The target was the hydrogenase assembly chaperone HypC/HupF from Streptosporangiaceae. Its site comprised several β-strands and neighboring loops, one of them rich in glycine.

Target sequence: MTGPGDCPAGVCVTCSDEAVPMTVLRLVEPDLAMAGTGGAVQEVSVALVDAAVGDTVLVHAKEAIAVIAKGAGDEQA

Starting antibody Fv: VH: QVQLVQSGAEVKKPGSSVKVSCKASGYGSRNLISSWVRQAPGQGLEWIGGIQINFGYPNYNAKFQGRVTITVDKSTTTAYMELSSLRSEDTAVYFCARLILDEDDELSTVWGQGTTVTVSS VL: DIQMTQSPSSLSASVGDRVTITCKASQSISKLLAWYQQKPGKAPKFLIYAADSLDSGVPDRFSGSGSGTDFTLTISSLQPEDFATYFCQQLYDVPATFGQGTKLEIK

Structure prediction before any mutation:
Amino acid sequence: MTGPGDCPAGVCVTCSDEAVPMTVLRLVEPDLAMAGTGGAVQEVSVALVDAAVGDTVLVHAKEAIAVIAKGAGDEQA
Amino acid sequence: QVQLVQSGAEVKKPGSSVKVSCKASGYGSRNLISSWVRQAPGQGLEWIGGIQINFGYPNYNAKFQGRVTITVDKSTTTAYMELSSLRSEDTAVYFCARLILDEDDELSTVWGQGTTVTVSS
Amino acid sequence: DIQMTQSPSSLSASVGDRVTITCKASQSISKLLAWYQQKPGKAPKFLIYAADSLDSGVPDRFSGSGSGTDFTLTISSLQPEDFATYFCQQLYDVPATFGQGTKLEIK
């Protein structure tokens, strides 16, 4: 956590300028996706990136701003 | 079909640690998120935490913050959950769950068989 | 934490009956709710995601509905293999809490 001010202990997502990595779980529309953090699921805009299901995107203010890892099939699975 | 195989049962003393493994096997699927859930005897399900497999970003239930570490080795598709400073109330069956995308691109959650951890003096 | 309250805590029903189990969230969770089935001594089995989307291979006698705070799992014609405990889970916010469970016994 690097945000200034009096945010409560832990990550302050409502006050944060911090981008959060999320995994794309399902494309809802051309510009919307369901994405998950491992604990929660959100609907995010993917209008600015070329994201596919399984990719990890960096999300700021419910907008994916970068694809930071491409999803790969589990070669062993 | 993806199958999750967890490490074997553990009997532990209070104050020690336990590390449970959860290996995914099978073909034709993508593993997205690994989660851990426990069930104390005669009780319901309690979410411990989860991790994004591709990026390795964990999230925890604050109840366990500071005592739990969840990691993933994506080269082997194995997830780990380590719980430290064990107490008798940590006695439970520990399940891993895995959010996957199958060959038909449909989301599903697969569960491991469970690992019994017994904490007693 | 978001509390998930299931009703009823238990019920008995006959083969062929229509069974309804409810789950109520302490705040709106949109449609971010999953349903699970658990038989004694077994791991939970995934049934439904996003309140109403059946997992592959789940019989179509199972259905889910709801949005916001009130959610329902329905079994349209109960079968002997449906004897189990059913759990809901919210995926809206951390921690991803479960309901306390509903035990379904076959008469």

All structures and binding effects came from computation, not experiment. Numbering is sequential along each chain; antibody residues are labeled heavy or light, and all others belong to the target.

## Design 1

Heavy F55Y with light V94I was computed to be favorable, and both were kept. Heavy Tyr55 retained the phenylalanine's contacts with target Pro21, Thr56 and Ile68 and also reached Ala69. Light Ile94, like the valine, lay against target Gly39. Fuller packing may have outweighed a lost hydrogen bond between heavy Gln52 and target Thr23.

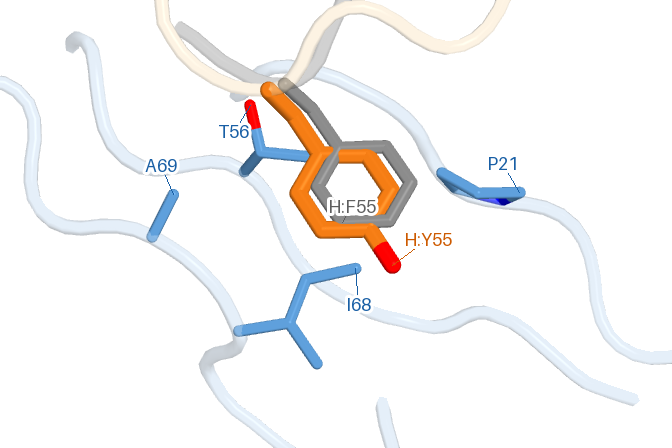
Heavy F55Y (old side chain gray, new orange) beside target Pro21, Thr56, Ile68 and Ala69 (blue). These views use one predicted model apiece and draw its polar contacts as dashes; the discussion ignores those that don't recur across predictions.

## Design 2

Heavy I33L, Q52N and N54P were computed to be unfavorable relative to Design 1. Heavy Leu33 added contacts, but the shorter heavy Asn52 traded a hydrogen bond to the target Pro21 backbone for bonds to Thr23 and Thr56. Heavy Pro54, lacking a donor, lost the bonds to target Gly54 and Thr56 and may have strained its loop.

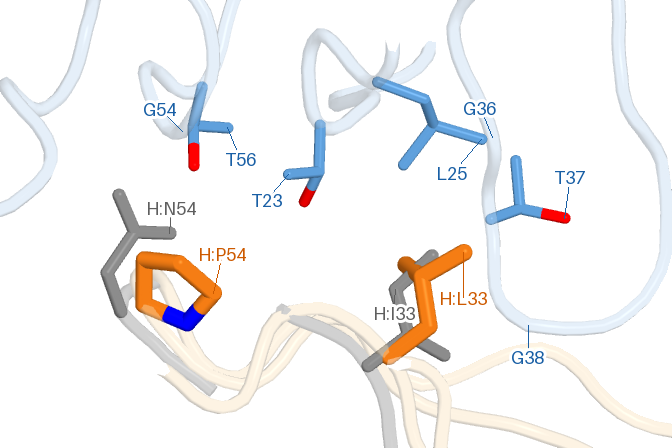
Heavy N54P and I33L near target Leu25, Thr37, Gly54 and Thr56.

## Design 3

Heavy N54T and L101V with light L91Y were computed to be favorable, giving a new best design so far. Light Tyr91 preserved a backbone hydrogen bond with target Val41 and added packing there, plausibly covering its nonpolar side chain. Heavy Thr54 gave up the asparagine's hydrogen bonds, while heavy Gln52 regained bonds to target Thr23. Heavy Val101 still met target Val53.

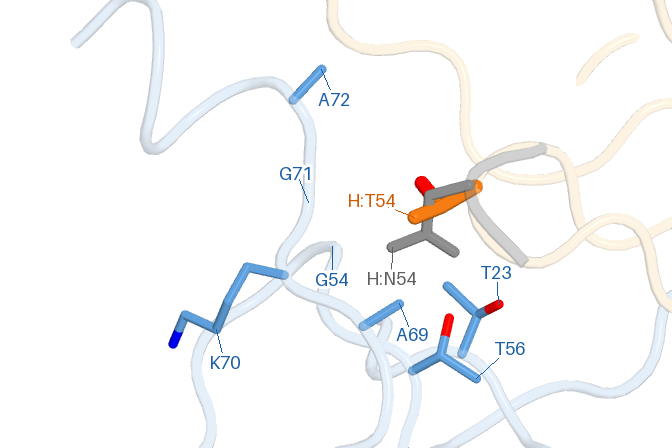
Heavy N54T near target Gly54, Thr56, Ala69 and Lys70.

## Design 4

Heavy T54A plus Y55I was computed to be neutral, so Design 3 stayed. Heavy Ala54, like threonine, only grazed the target. Heavy Ile55 lost target Ile68 but held Pro21 and Thr56, suggesting that an aromatic ring was dispensable there.

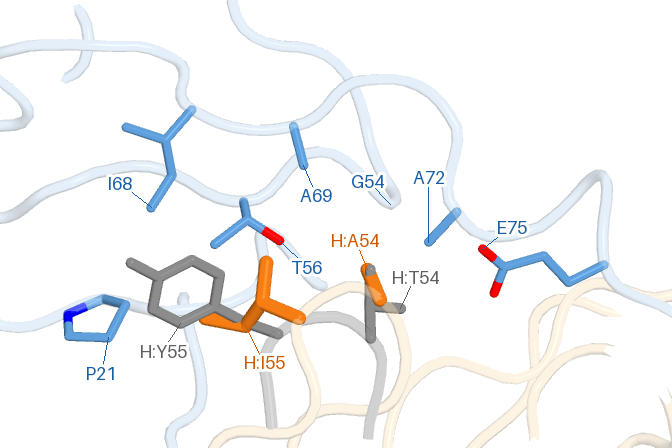
Heavy Y55I and T54A beside target Pro21, Thr56 and Ile68.

## Design 5

For heavy Y27W and N59M, the computed effect was unfavorable. Neither aromatic residue at heavy 27 engaged the target steadily. Heavy Met59 kept target Thr37 and reached Val13, but heavy Arg30 lost its hydrogen bond to the target Val53 backbone, perhaps the costlier change.

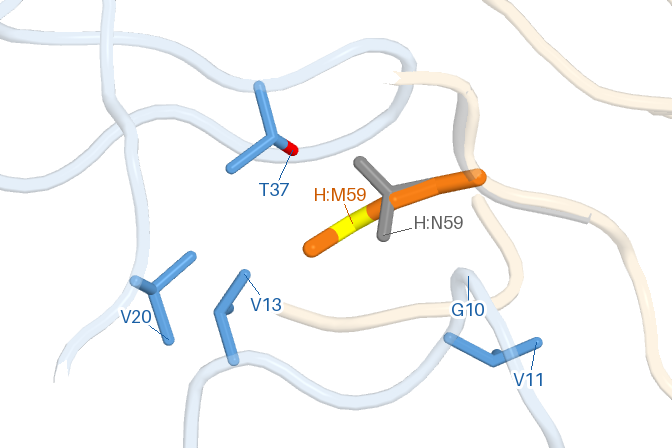
Heavy N59M near target Val13 and Thr37, with the old binder superposed on the new pose.

## Design 6

Heavy Q52M with T54N was computed to be unfavorable. Heavy Met52 filled much the same space as glutamine but could not reproduce its hydrogen bonds to target Pro21 and Thr23. New bonds from heavy Asn54 to the backbone of target Gly54 and Lys70 apparently did not compensate.

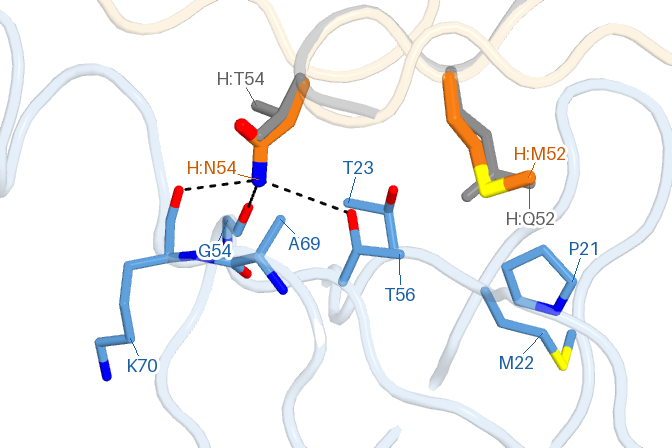
Heavy Q52M and T54N beside target Pro21, Thr23, Gly54 and Lys70.

## Design 7

Combining heavy Q52T with light Y91D and A96H was computed to be strongly unfavorable. No reliable complex emerged, leaving the reasons tentative. Threonine may have been too short for the glutamine's bonds, while aspartate put charge where tyrosine had covered target Val41.

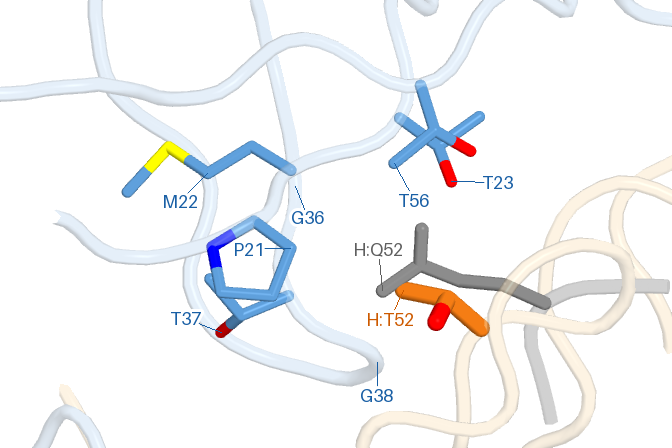
Heavy Q52T near target Pro21, Met22 and Thr23.

## Design 8

Heavy Y27T and G50L with light D93L gave a strongly unfavorable computed result, and the binding geometry was uncertain. Heavy Gly50 had skimmed target Gly38, and light Asp93 target Gly39 and Ala40, so leucines may have crowded that loop.

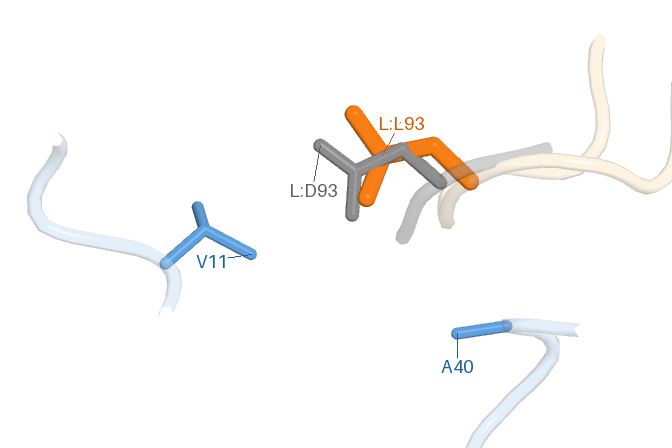
Light D93L near target Val11 and Ala40.

## Design 9

Heavy L32V and N59H plus light I94F were computed to be highly unfavorable. The antibody could not be placed with confidence. The replaced residues had rested on target Leu25, Thr37 and Gly39, respectively, and any of those fits might have been disturbed.

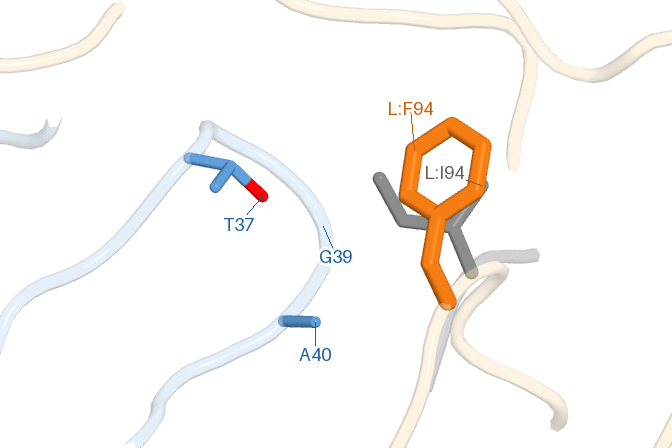
Light I94F, superposed on the earlier pose, near target Thr37, Gly39 and Ala40.

## Design 10

The computed effect of heavy I33S, Q52H and Y55M was strongly unfavorable. With no trustworthy structure, the cause remained open. Serine may have given up isoleucine's packing against target Gly36 and Gly38, and rigid histidine may have missed glutamine's hydrogen-bond partners.

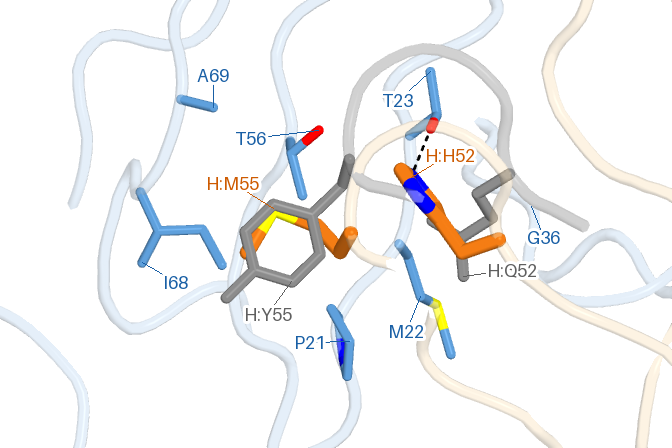
Heavy Q52H and Y55M near target Pro21, Thr23, Thr56 and Ile68.

## Design 11

Heavy R30N with light D93W and A96L was computed to be very unfavorable, yielding no dependable pose. Shortening heavy Arg30 possibly broke its bond to target Val53, while both light substitutions added bulk near target Gly39, where room may have been scarce.

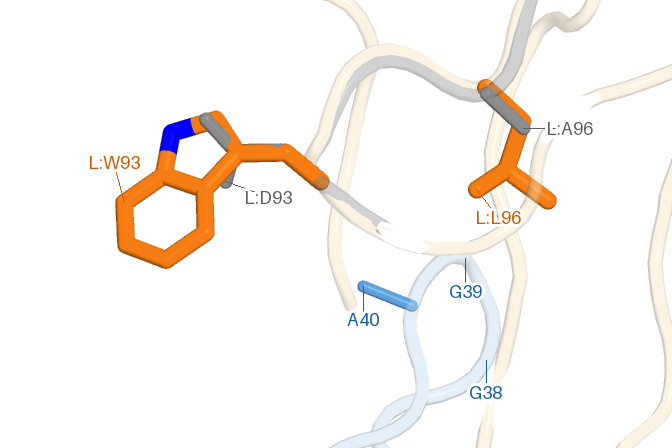
Light D93W and A96L, superposed on the earlier pose, beside target Gly38, Gly39 and Ala40.

## Design 12

Heavy Q52V and D105F with light Y91I were computed to be strongly unfavorable. Light Ile91 maintained both interactions with target Val41, and heavy 105 made no steady contact before or after. Heavy Val52 retained only packing on target Thr37, making glutamine's lost hydrogen bonds the likeliest cause.

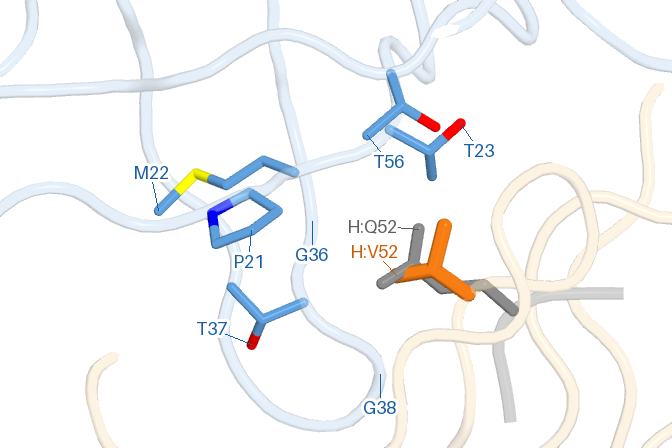
Heavy Q52V near target Pro21, Thr23 and Thr37.

## Design 13

Heavy L32Y and S35R with light Y91T had an unfavorable computed effect. Heavy Tyr32 spread beyond target Leu25 to Thr23, Val53 and Gly54, and heavy Arg35 bonded to the target Gly38 backbone. However, light Thr91 lost the packing on target Val41, and heavy Arg30 its bond to target Val53. The new contacts seemingly could not repay these losses.

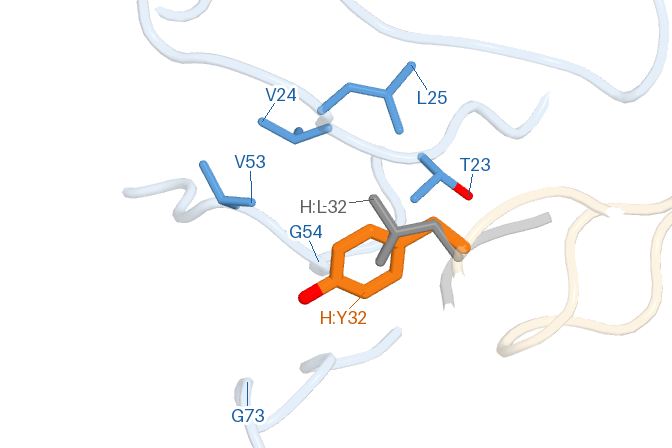
Heavy L32Y beside target Thr23, Leu25, Val53 and Gly54.

## Design 14

Heavy N31S, T54L and T109I were computed to be favorable against Design 3, and all were carried forward. Heavy Leu54 packed against target Ala69, a nonpolar partner that threonine had only brushed. Heavy Asn59 shifted from target Thr37 to Gly38, bonding to its backbone. Heavy 31 and 109 remained without steady target contacts, although indirect contributions were possible.

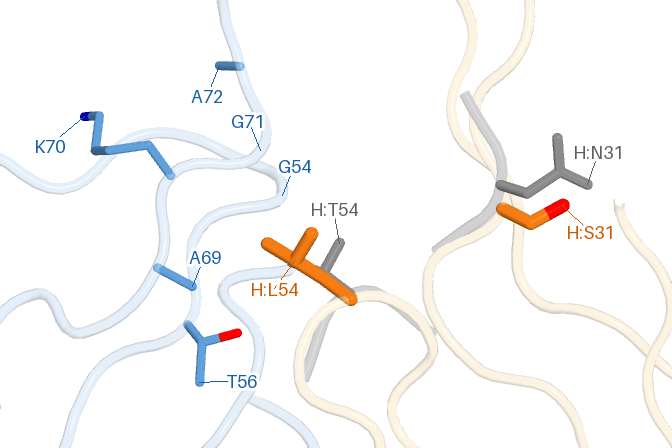
Heavy T54L and N31S with target Thr56, Ala69 and Lys70.

## Design 15

Heavy Q52N with light Y91I and I94Y was computed to be strongly unfavorable against the best design so far. No convincing arrangement was found. Asparagine, one methylene shorter than glutamine, may have fallen short of the target backbone, and tyrosine may have crowded target Gly39.

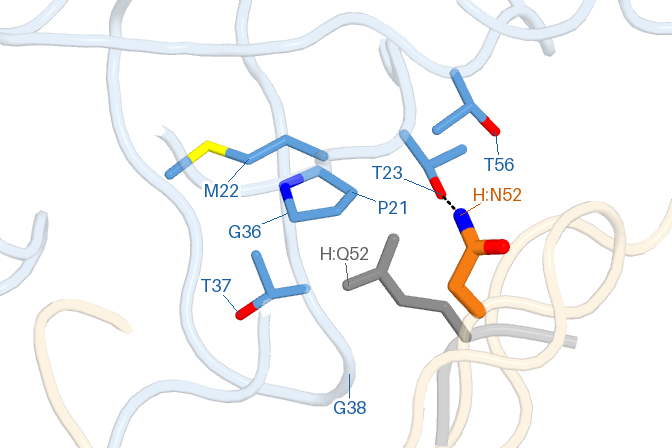
Heavy Q52N near target Pro21, Met22 and Thr23.

## Design 16

Heavy L54N and light D93S were computed to make little difference and were not kept. Heavy Asn54 exchanged packing on target Ala69 for a hydrogen bond to the Lys70 backbone, perhaps an even trade. Light Ser93, like aspartate, scarcely reached target Ala40.

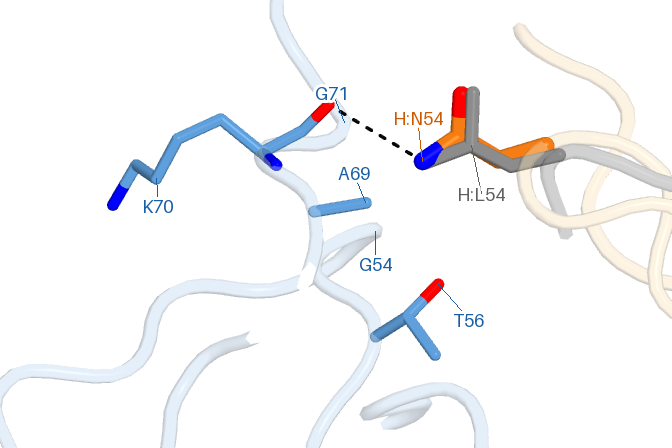
Heavy L54N beside target Ala69 and Lys70.

## Design 17

Heavy Q52I and V101L with light I94V were computed to be unfavorable. The two reversions preserved contact with target Val53 and Gly39. Heavy Ile52 lay against target Pro21 and Met22 without glutamine's hydrogen bonds, and heavy Asn59 lost target Gly38, so missing polar interactions were a plausible cause.

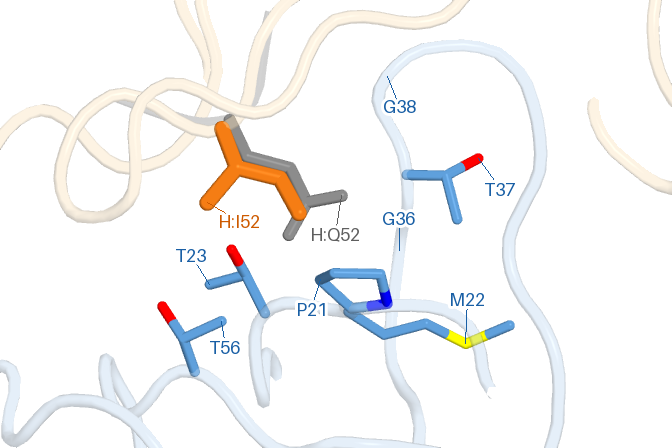
Heavy Q52I near target Pro21, Met22 and Thr23.

## What the predictions favored

Design 14 was best overall, with predicted binding far more favorable than at the start. It carried heavy N31S, N54L, F55Y, L101V and T109I, and light L91Y and V94I.

Final sequence: VH: QVQLVQSGAEVKKPGSSVKVSCKASGYGSRSLISSWVRQAPGQGLEWIGGIQILYGYPNYNAKFQGRVTITVDKSTTTAYMELSSLRSEDTAVYFCARLIVDEDDELSIVWGQGTTVTVSS VL: DIQMTQSPSSLSASVGDRVTITCKASQSISKLLAWYQQKPGKAPKFLIYAADSLDSGVPDRFSGSGSGTDFTLTISSLQPEDFATYFCQQYYDIPATFGQGTKLEIK

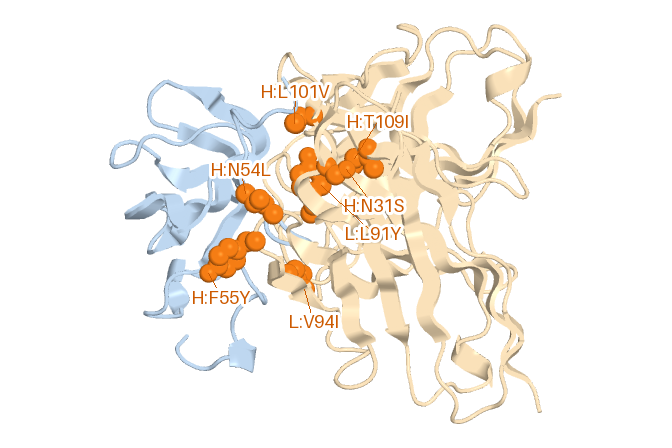
The final complex, with the target pale blue, the antibody pale orange and side chains differing from the start as orange spheres.

The predictions favored glutamine at heavy 52, long and polar enough to bond to the backbone of target Pro21 and Thr23 and to the Thr23 side chain. Every design replacing it fared worse, although none changed it alone. Heavy Arg30 and Asn59 supplied further bonds to the target backbone.

Around these bonds, the preferred interface was largely nonpolar: heavy Leu32, Leu99 and Leu107 on target Leu25, heavy Val101 on target Val53, a sizable hydrophobic side chain at heavy 55 on target Pro21, and light Tyr91 on target Val41. Heavy 54 appeared permissive, accepting either leucine's packing or asparagine's hydrogen bonding.

Beside the target's glycine-rich loop, the predictions favored isoleucine at light 94 and small residues at heavy 50 and light 96, though this evidence came from combined substitutions, many with uncertain structures. They argued against adding bulk there, and against trading hydrogen bonds to the target's Pro21–Thr23 strand for extra packing.